# Shaping a minibinder for a DUF3558 protein

The surface our binder covers is a stretch of β-sheet, rich in serine and threonine, with a tyrosine and an arginine among them and loops around the rim. It belongs to a DUF3558 domain-containing protein from Amycolatopsis.

Here is the target: MWRPTKSDNGCASQKHGFGSVSIYLVPEAGIDQLSPGQGSKIPTRVGSREAVEIPGDAGKQACTVAIAVTKGSRMTASTSLNKGTNEEACALSREIATAAEPELPRGN

And here is the starting minibinder, 86 residues long: NDIDVSVKYKNGKPHVVIKINGKTVEVEKKPDEAEEKAKEVKERIEKFKKDGAKSAPLPLFNDENDKFHHYELLVKDGKIKIKRMN

Predicted starting complex, target first:
């Protein structure tokens, strides 16, 4: 049975045998203040906003895309797959981040 | 900071137990994964401290319910916190 989880900061969706995706706000830290678990922050953009991509952040088949909201806050979209590659996880994280970007406050 | 990461068995199933400054987070793991996951979590926390950053993602897969619990490690007032984000 599939159930989204909602919290004050975001939500997640999980499918057994496939993986999980999540999107959440981090009001306490911006993209310059983020420590990747593995790999490096690759500068990118989502729409007109500064962002970083972190292939393999949580391991193989994982990727995080984070969008700057203000200098000190960010939105984070993370994907972890049961099968696949970091590139596939990054594509999904970018898709989720791109869909969410228009809803973010303008604070720059 | 008072930080401990260990593996504890409950009803024959291993759990990675993370204690950070009085807060406890647990996830059930498969027997052949629990020690490696605990080591990975320890290393992630040490890297977070070394980087001097204010946050780090910490997604943890809980084998009890097949769900990722998404946490952030945060620094507030010079102390590390762990916060559930989803």
């Amino acid at each position: 049975m599939w159930r989204p989880t909602k919290s004050d900061n975001g939500c997640a969706s999980q499918k057994h045998g496939f993986g999980s995706v999540s999107i959440y706000l981090v009001p306490e830290a911006g993209i310059d203040q983020l420590s990747p678990g593995q790999g490096s922050k690759i500068p990118t953009r989502v729409g007109s906003r500064e962002a970083v991509e972190i292939p393999g952040d949580a391991g193989k088949q994982a990727c995080t895309v984070a969008i700057a909201v203000t200098k000190g806050s960010r939105m984070t979209a993370s994907t972890s797959l049961n099968k696949g590659t970091n590139e596939e996880a990054c594509a999904l994280s970018r898709e989720i981040a791109t869909a969410a970007e228009p809803e973010l406050p303008r604070g720059n | 900071n008072d930080i401990d990461v260990s593996v504890k068995y409950k009803n024959g199933k291993p759990h990675v137990v993370i204690k950070i400054n009085g807060k406890t987070v647990e996830v059930e793991k498969k027997p052949d994964e629990a020690e490696e996951k605990a080591k990975e979590v320890k290393e992630r926390i040490e890297k977070f401290k070394k980087d001097g950053a204010k946050s780090a993602p910490l997604p943890l897969f809980n084998d009890e319910n097949d769900k990722f619990h998404h946490y952030e490690l945060l620094v507030k007032d010079g102390k590390i916190k762990i916060k559930r984000m989803n």

Every structure and binding effect we discuss is computed, and none is measured.

At the outset, the binder's first helix and fourth strand meet the target loop from Gln33 to Gly37, while its fifth strand lies across the target's sheet. Each candidate is made from the running best and compared with it.

## Phenylalanine in place of His70

We begin on the binder's fifth strand, where His70 hydrogen-bonds to target Ser22. Scored against the target, this variant shows no real change in predicted affinity, so histidine stays. The phenyl ring rests against target Ser20, Val21, Ser22 and Ser78, perhaps making up for the lost bond.

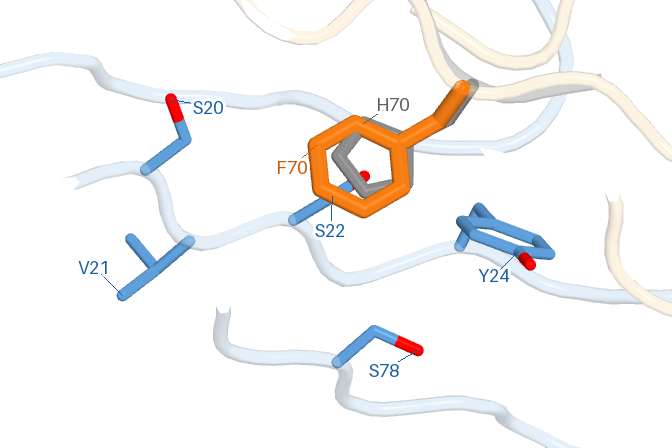
Phenylalanine (orange) in place of His70 (gray), with target Ser20, Val21, Ser22, Tyr24 and Ser78 in blue. Only one of the repeated predictions is pictured each time, with dashes for its possible hydrogen bonds; the text counts only contacts that most of the models share.

## Glutamine in place of Pro57

Pro57, on the fourth strand, leans against target Leu34. Under this mutation, the interface is predicted to become far stronger, and we have a new running best. Glutamine hydrogen-bonds to the target's Asp57, Thr64 and Ser78, and binder Arg44 gains bonds to target Ser35. An amide both donates and accepts hydrogen bonds, which probably lets it satisfy a polar patch that proline cannot.

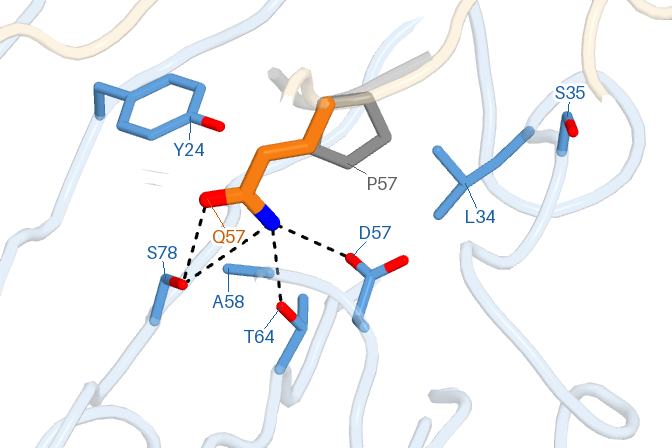
Glutamine in place of Pro57, with target Leu34, Asp57, Thr64 and Ser78.

## Histidine in place of Phe68

Phe68, on the fifth strand, covers target Ala12, Gln14, Ser20 and Ser22, and also makes a backbone hydrogen bond with Gln14. With histidine, the modelled association seems to hold, and we keep phenylalanine. Histidine bonds to target Gln14 and Ser20, apparently a fair trade for the broader packing.

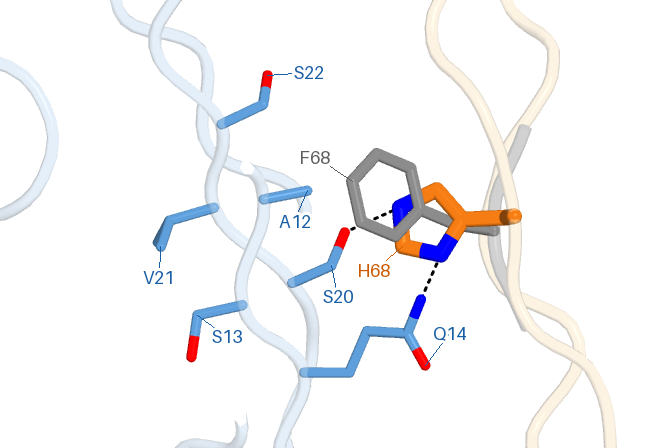
Histidine in place of Phe68, with target Ala12, Gln14, Ser20 and Ser22.

## Leucine in place of His70

In the running best, His70 bonds to target Ser22 and touches target Tyr24. For leucine, the model expects binding to hold, so the mutation is set aside. Leucine keeps only the tyrosine contact, and binder Asp66 lets go of target His16. The Ser22 bond looks dispensable.

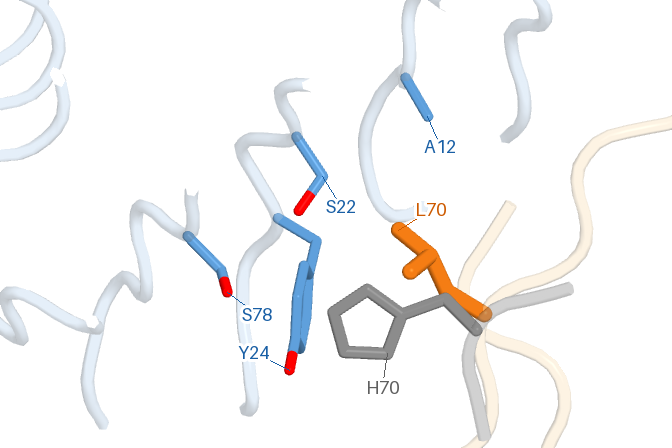
Leucine in place of His70, near target Ser22 and Tyr24.

## Serine in place of His70

Now the same histidine, between target Ser22 and Tyr24, gives way to something much smaller. Serine is predicted to be neutral for binding, and histidine again stays. Serine still touches Tyr24. Since aromatic, aliphatic and small polar side chains fare alike, this position probably contributes little.

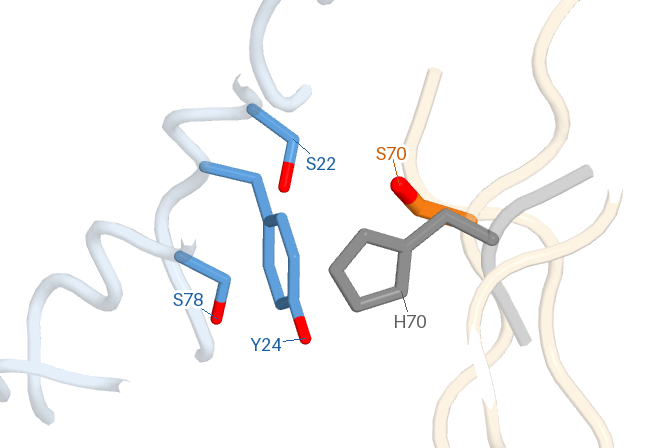
Serine in place of His70, near target Ser22, Tyr24 and Ser78.

## Lysine in place of Arg44

Arg44, on the first helix, bonds to both the backbone and side chain of target Ser35 and lies against target Gly37. The lysine variant shows a loss in computed affinity and is dropped. Lysine keeps the Gly37 contact and finds the backbone of target Asp57, but the Ser35 bonds are gone. Binder Lys47 also shifts its bond from target Pro36 to Gly37. The charge is unchanged, so arginine's longer reach and forked tip may be what counts.

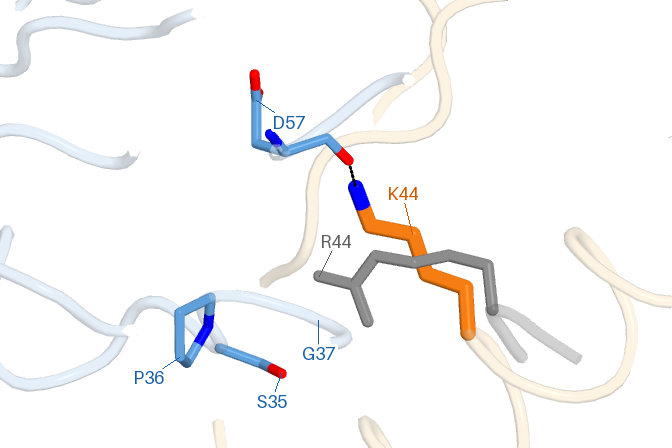
Lysine in place of Arg44, with target Ser35, Pro36, Gly37 and Asp57.

## Leucine in place of Phe48

One helical turn along, Phe48 only grazes target Ser35. Under this mutation, the interface is expected to be neither stronger nor weaker, and the running best stands. Leucine grazes the same serine. Notice that binder Arg44 trades its Ser35 bonds for the backbone of target Asp57 at no evident cost, so those bonds alone cannot explain the lysine result.

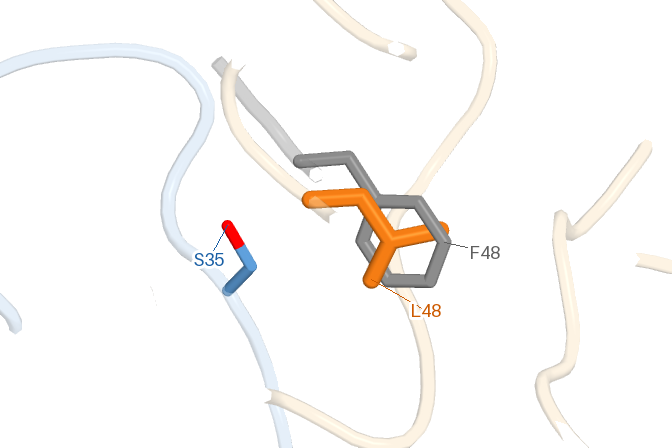
Leucine in place of Phe48, beside target Ser35.

## Glutamate in place of Gln57

The binder's Gln57 bonds to the target's Asp57, Thr64 and Ser78. With glutamate, the predicted association deteriorates, so we keep glutamine. Glutamate turns to target Tyr24 and Thr76 for hydrogen bonds and forms a salt bridge with target Arg74. A carboxylate cannot donate hydrogen bonds and is probably repelled by Asp57, and the new partners apparently do not compensate.

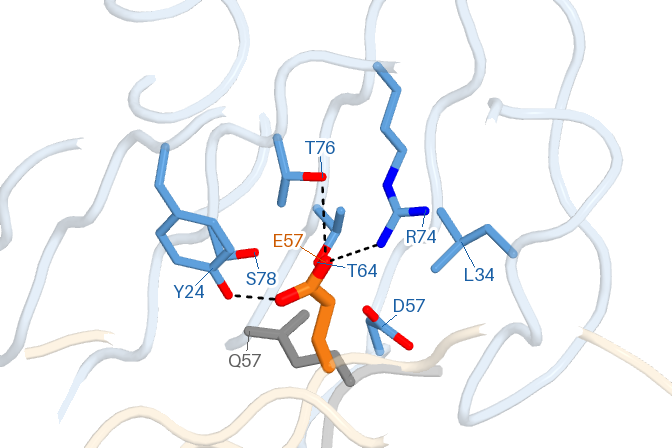
Glutamate in place of Gln57, with target Tyr24, Asp57, Arg74 and Thr76.

## Tyrosine in place of Asn62

Asn62, on the fourth strand, hardly reaches target Gln14. For tyrosine, the model expects binding to stay level, and asparagine remains. The ring settles on Gln14 and the residue bonds to target Ser20, while binder Asp66 loses its packing against target His16. Added contacts need not add up to a gain.

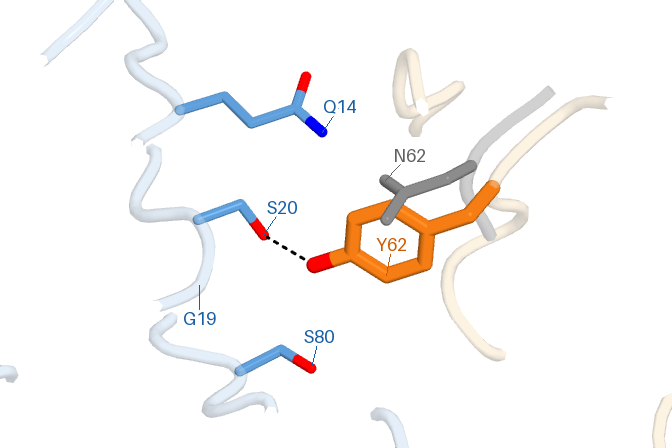
Tyrosine in place of Asn62, with target Gln14, Gly19, Ser20 and Ser80.

## Methionine in place of Lys83

Lys83, on the sixth strand, forms a salt bridge with target Glu28. Applied here, methionine is predicted to be neutral, and we do not carry it forward. It finds no lasting partner, though binder Lys54 picks up the backbone of Glu28. The bridge may be worth little, as is common for charges exposed to water.

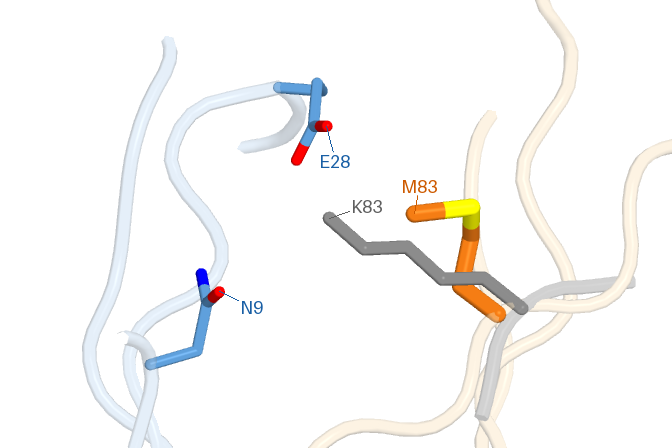
Methionine in place of Lys83, with target Asn9 and Glu28.

## Threonine in place of Pro59

Pro59, on the fourth strand, brushes target Ala58. This variant shows a gain in predicted affinity and becomes the running best. Threonine itself only brushes target Ala58 and Ser80, which does not explain the gain. Elsewhere, binder Gln57 adds a bond to target Thr76 and binder Lys54 to the backbone of target Glu28, while a few contacts go, including the Lys83 salt bridge. Removing proline may let the strand settle more comfortably.

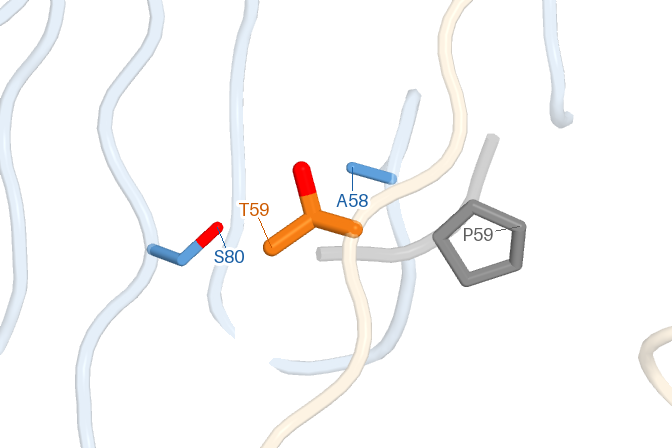
Threonine in place of Pro59, with target Ala58 and Ser80.

## Glutamate in place of Ser55

Ser55, also on the fourth strand, pairs backbone to backbone with target Gln33 and Ser35 and bonds to target Arg74. Under this mutation, the modelled interface becomes far weaker, so serine stays. Glutamate gains a salt bridge with Arg74 and touches target Val26, but the backbone pairing disappears, as does that between binder Lys54 and Gln33. Fitting the longer, charged side chain probably pulls the strand off the loop.

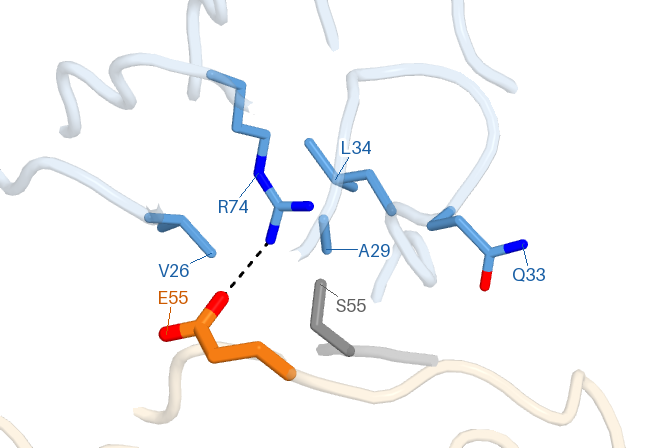
Glutamate in place of Ser55, with target Val26, Gln33 and Arg74.

## Tryptophan in place of Ser55

Take the same serine, tied to target Gln33, Ser35 and Arg74, and make it aromatic. With tryptophan, the computed association deteriorates, and the candidate is dropped. The ring spreads over target Tyr24, Val26 and Thr76, yet the backbone pairing is lost and binder Lys47, Phe48 and Ala53 lose contacts with the target loop. Bulk seems to displace that loop's partners.

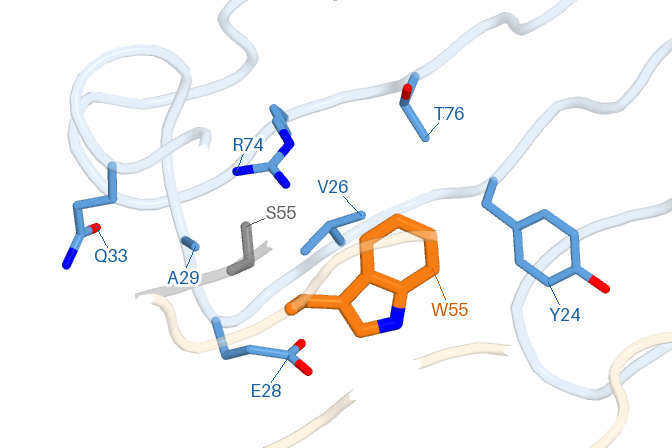
Tryptophan in place of Ser55, with target Tyr24, Val26, Arg74 and Thr76.

## Serine in place of Pro31

Pro31 sits in a binder loop with no consistent contact with the target. For serine, the model expects binding to hold, and the running best is unchanged. Serine finds no steady partner either, as we might expect away from the interface.

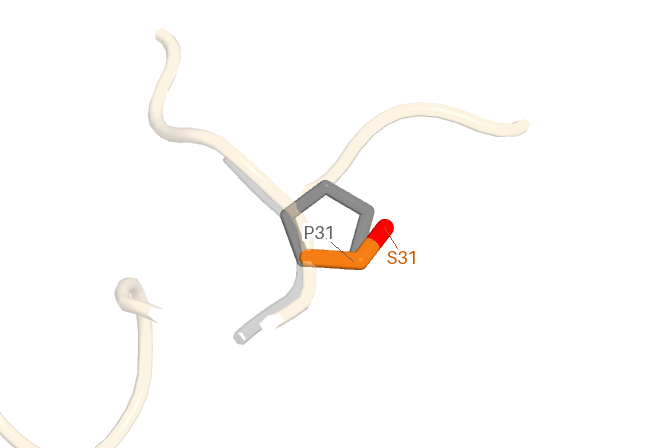
Serine in place of Pro31, with no target residue near enough to be drawn.

## Valine in place of Ser55

We return to Ser55, with its backbone bonds to target Gln33 and Ser35 and its bond to target Arg74. Valine is predicted to be detrimental to binding and is not kept. It preserves the backbone pairing and touches target Ala29, but has no hydroxyl for Arg74. Together, the replacements suggest that this site favors a side chain both small and polar.

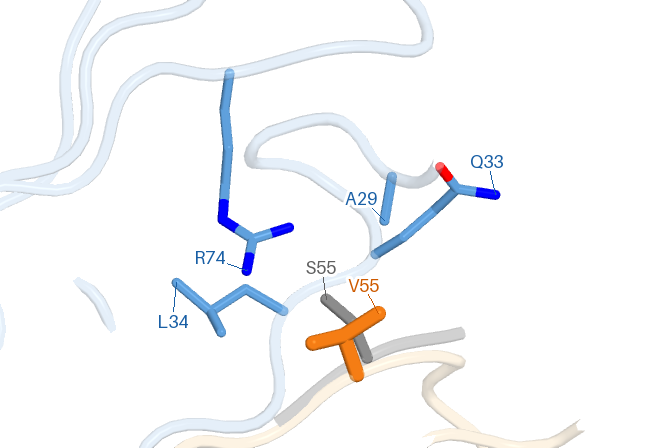
Valine in place of Ser55, with target Ala29, Gln33, Leu34 and Arg74.

## Valine in place of Gln57

Binder Gln57 now bonds to target Asp57, Thr64, Thr76 and Ser78. The valine variant shows a loss in predicted affinity, so glutamine stays. Valine merely skims these residues and their neighbours. Short and nonpolar, it presumably leaves the patch's polar groups without a partner.

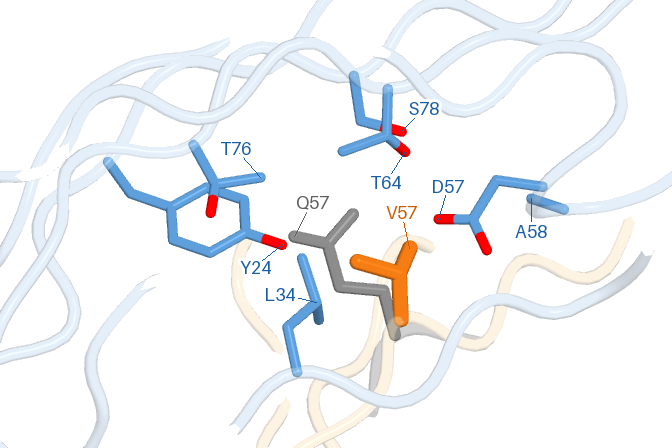
Valine in place of Gln57, with target Asp57, Thr64, Thr76 and Ser78.

## Histidine in place of Gln57

Here a polar ring replaces the amide that links target Asp57, Thr64, Thr76 and Ser78. Under this mutation, the interface is expected to become weaker, and we keep glutamine. Histidine bonds to and rests against target Tyr24 and Ser78, but misses the aspartate and both threonines. Polarity alone seems insufficient without glutamine's reach and flexibility.

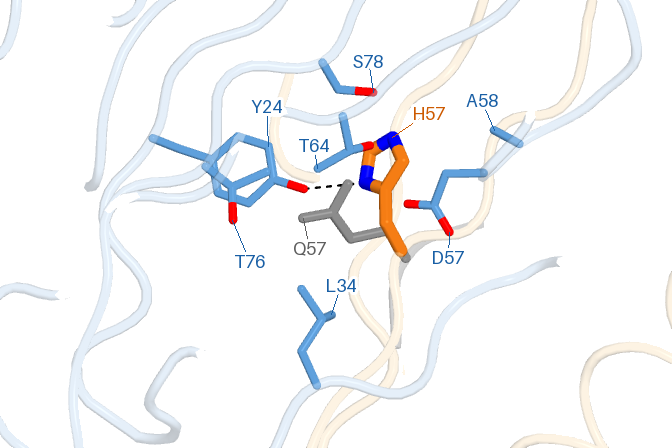
Histidine in place of Gln57, with target Tyr24, Asp57, Thr64, Thr76 and Ser78.

## What this target wants from a binder

The overall best carries glutamine in place of Pro57 and threonine in place of Pro59, and is predicted to bind far better than the start, with a confidently modelled interface.

Here is its sequence: NDIDVSVKYKNGKPHVVIKINGKTVEVEKKPDEAEEKAKEVKERIEKFKKDGAKSAQLTLFNDENDKFHHYELLVKDGKIKIKRMN

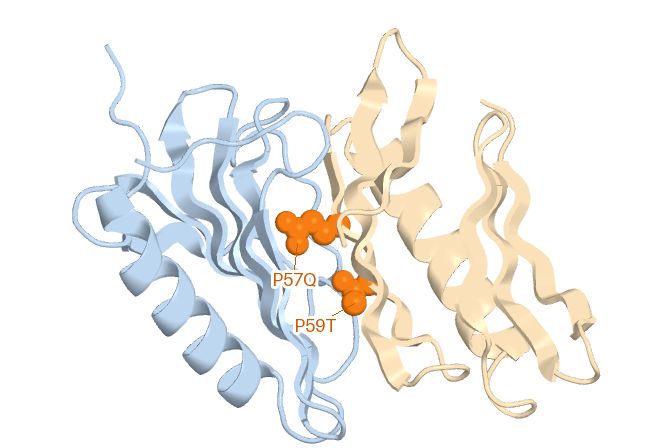
The whole final complex, with the target pale blue, the binder pale orange, and binder Gln57 and Thr59 as orange spheres.

The predictions favor a polar interface built around the binder's fourth strand. At position 57 they favor glutamine, whose neutral amide reaches target Asp57, Thr64, Thr76 and Ser78. At 55 they favor serine, which bonds to target Arg74 while the backbone pairs with target Gln33 and Ser35. Threonine is preferred to proline at 59, and arginine to lysine at 44 on the helix. Binder positions 31, 48, 62, 68, 70 and 83 tolerate the replacements tried, without predicted benefit.

The predictions argue against proline, glutamate, valine or histidine at 57, and against long, bulky or branched nonpolar side chains at 55. Above all, they disfavor buying a salt bridge or extra packing at the price of the hydrogen bonds those two positions already make.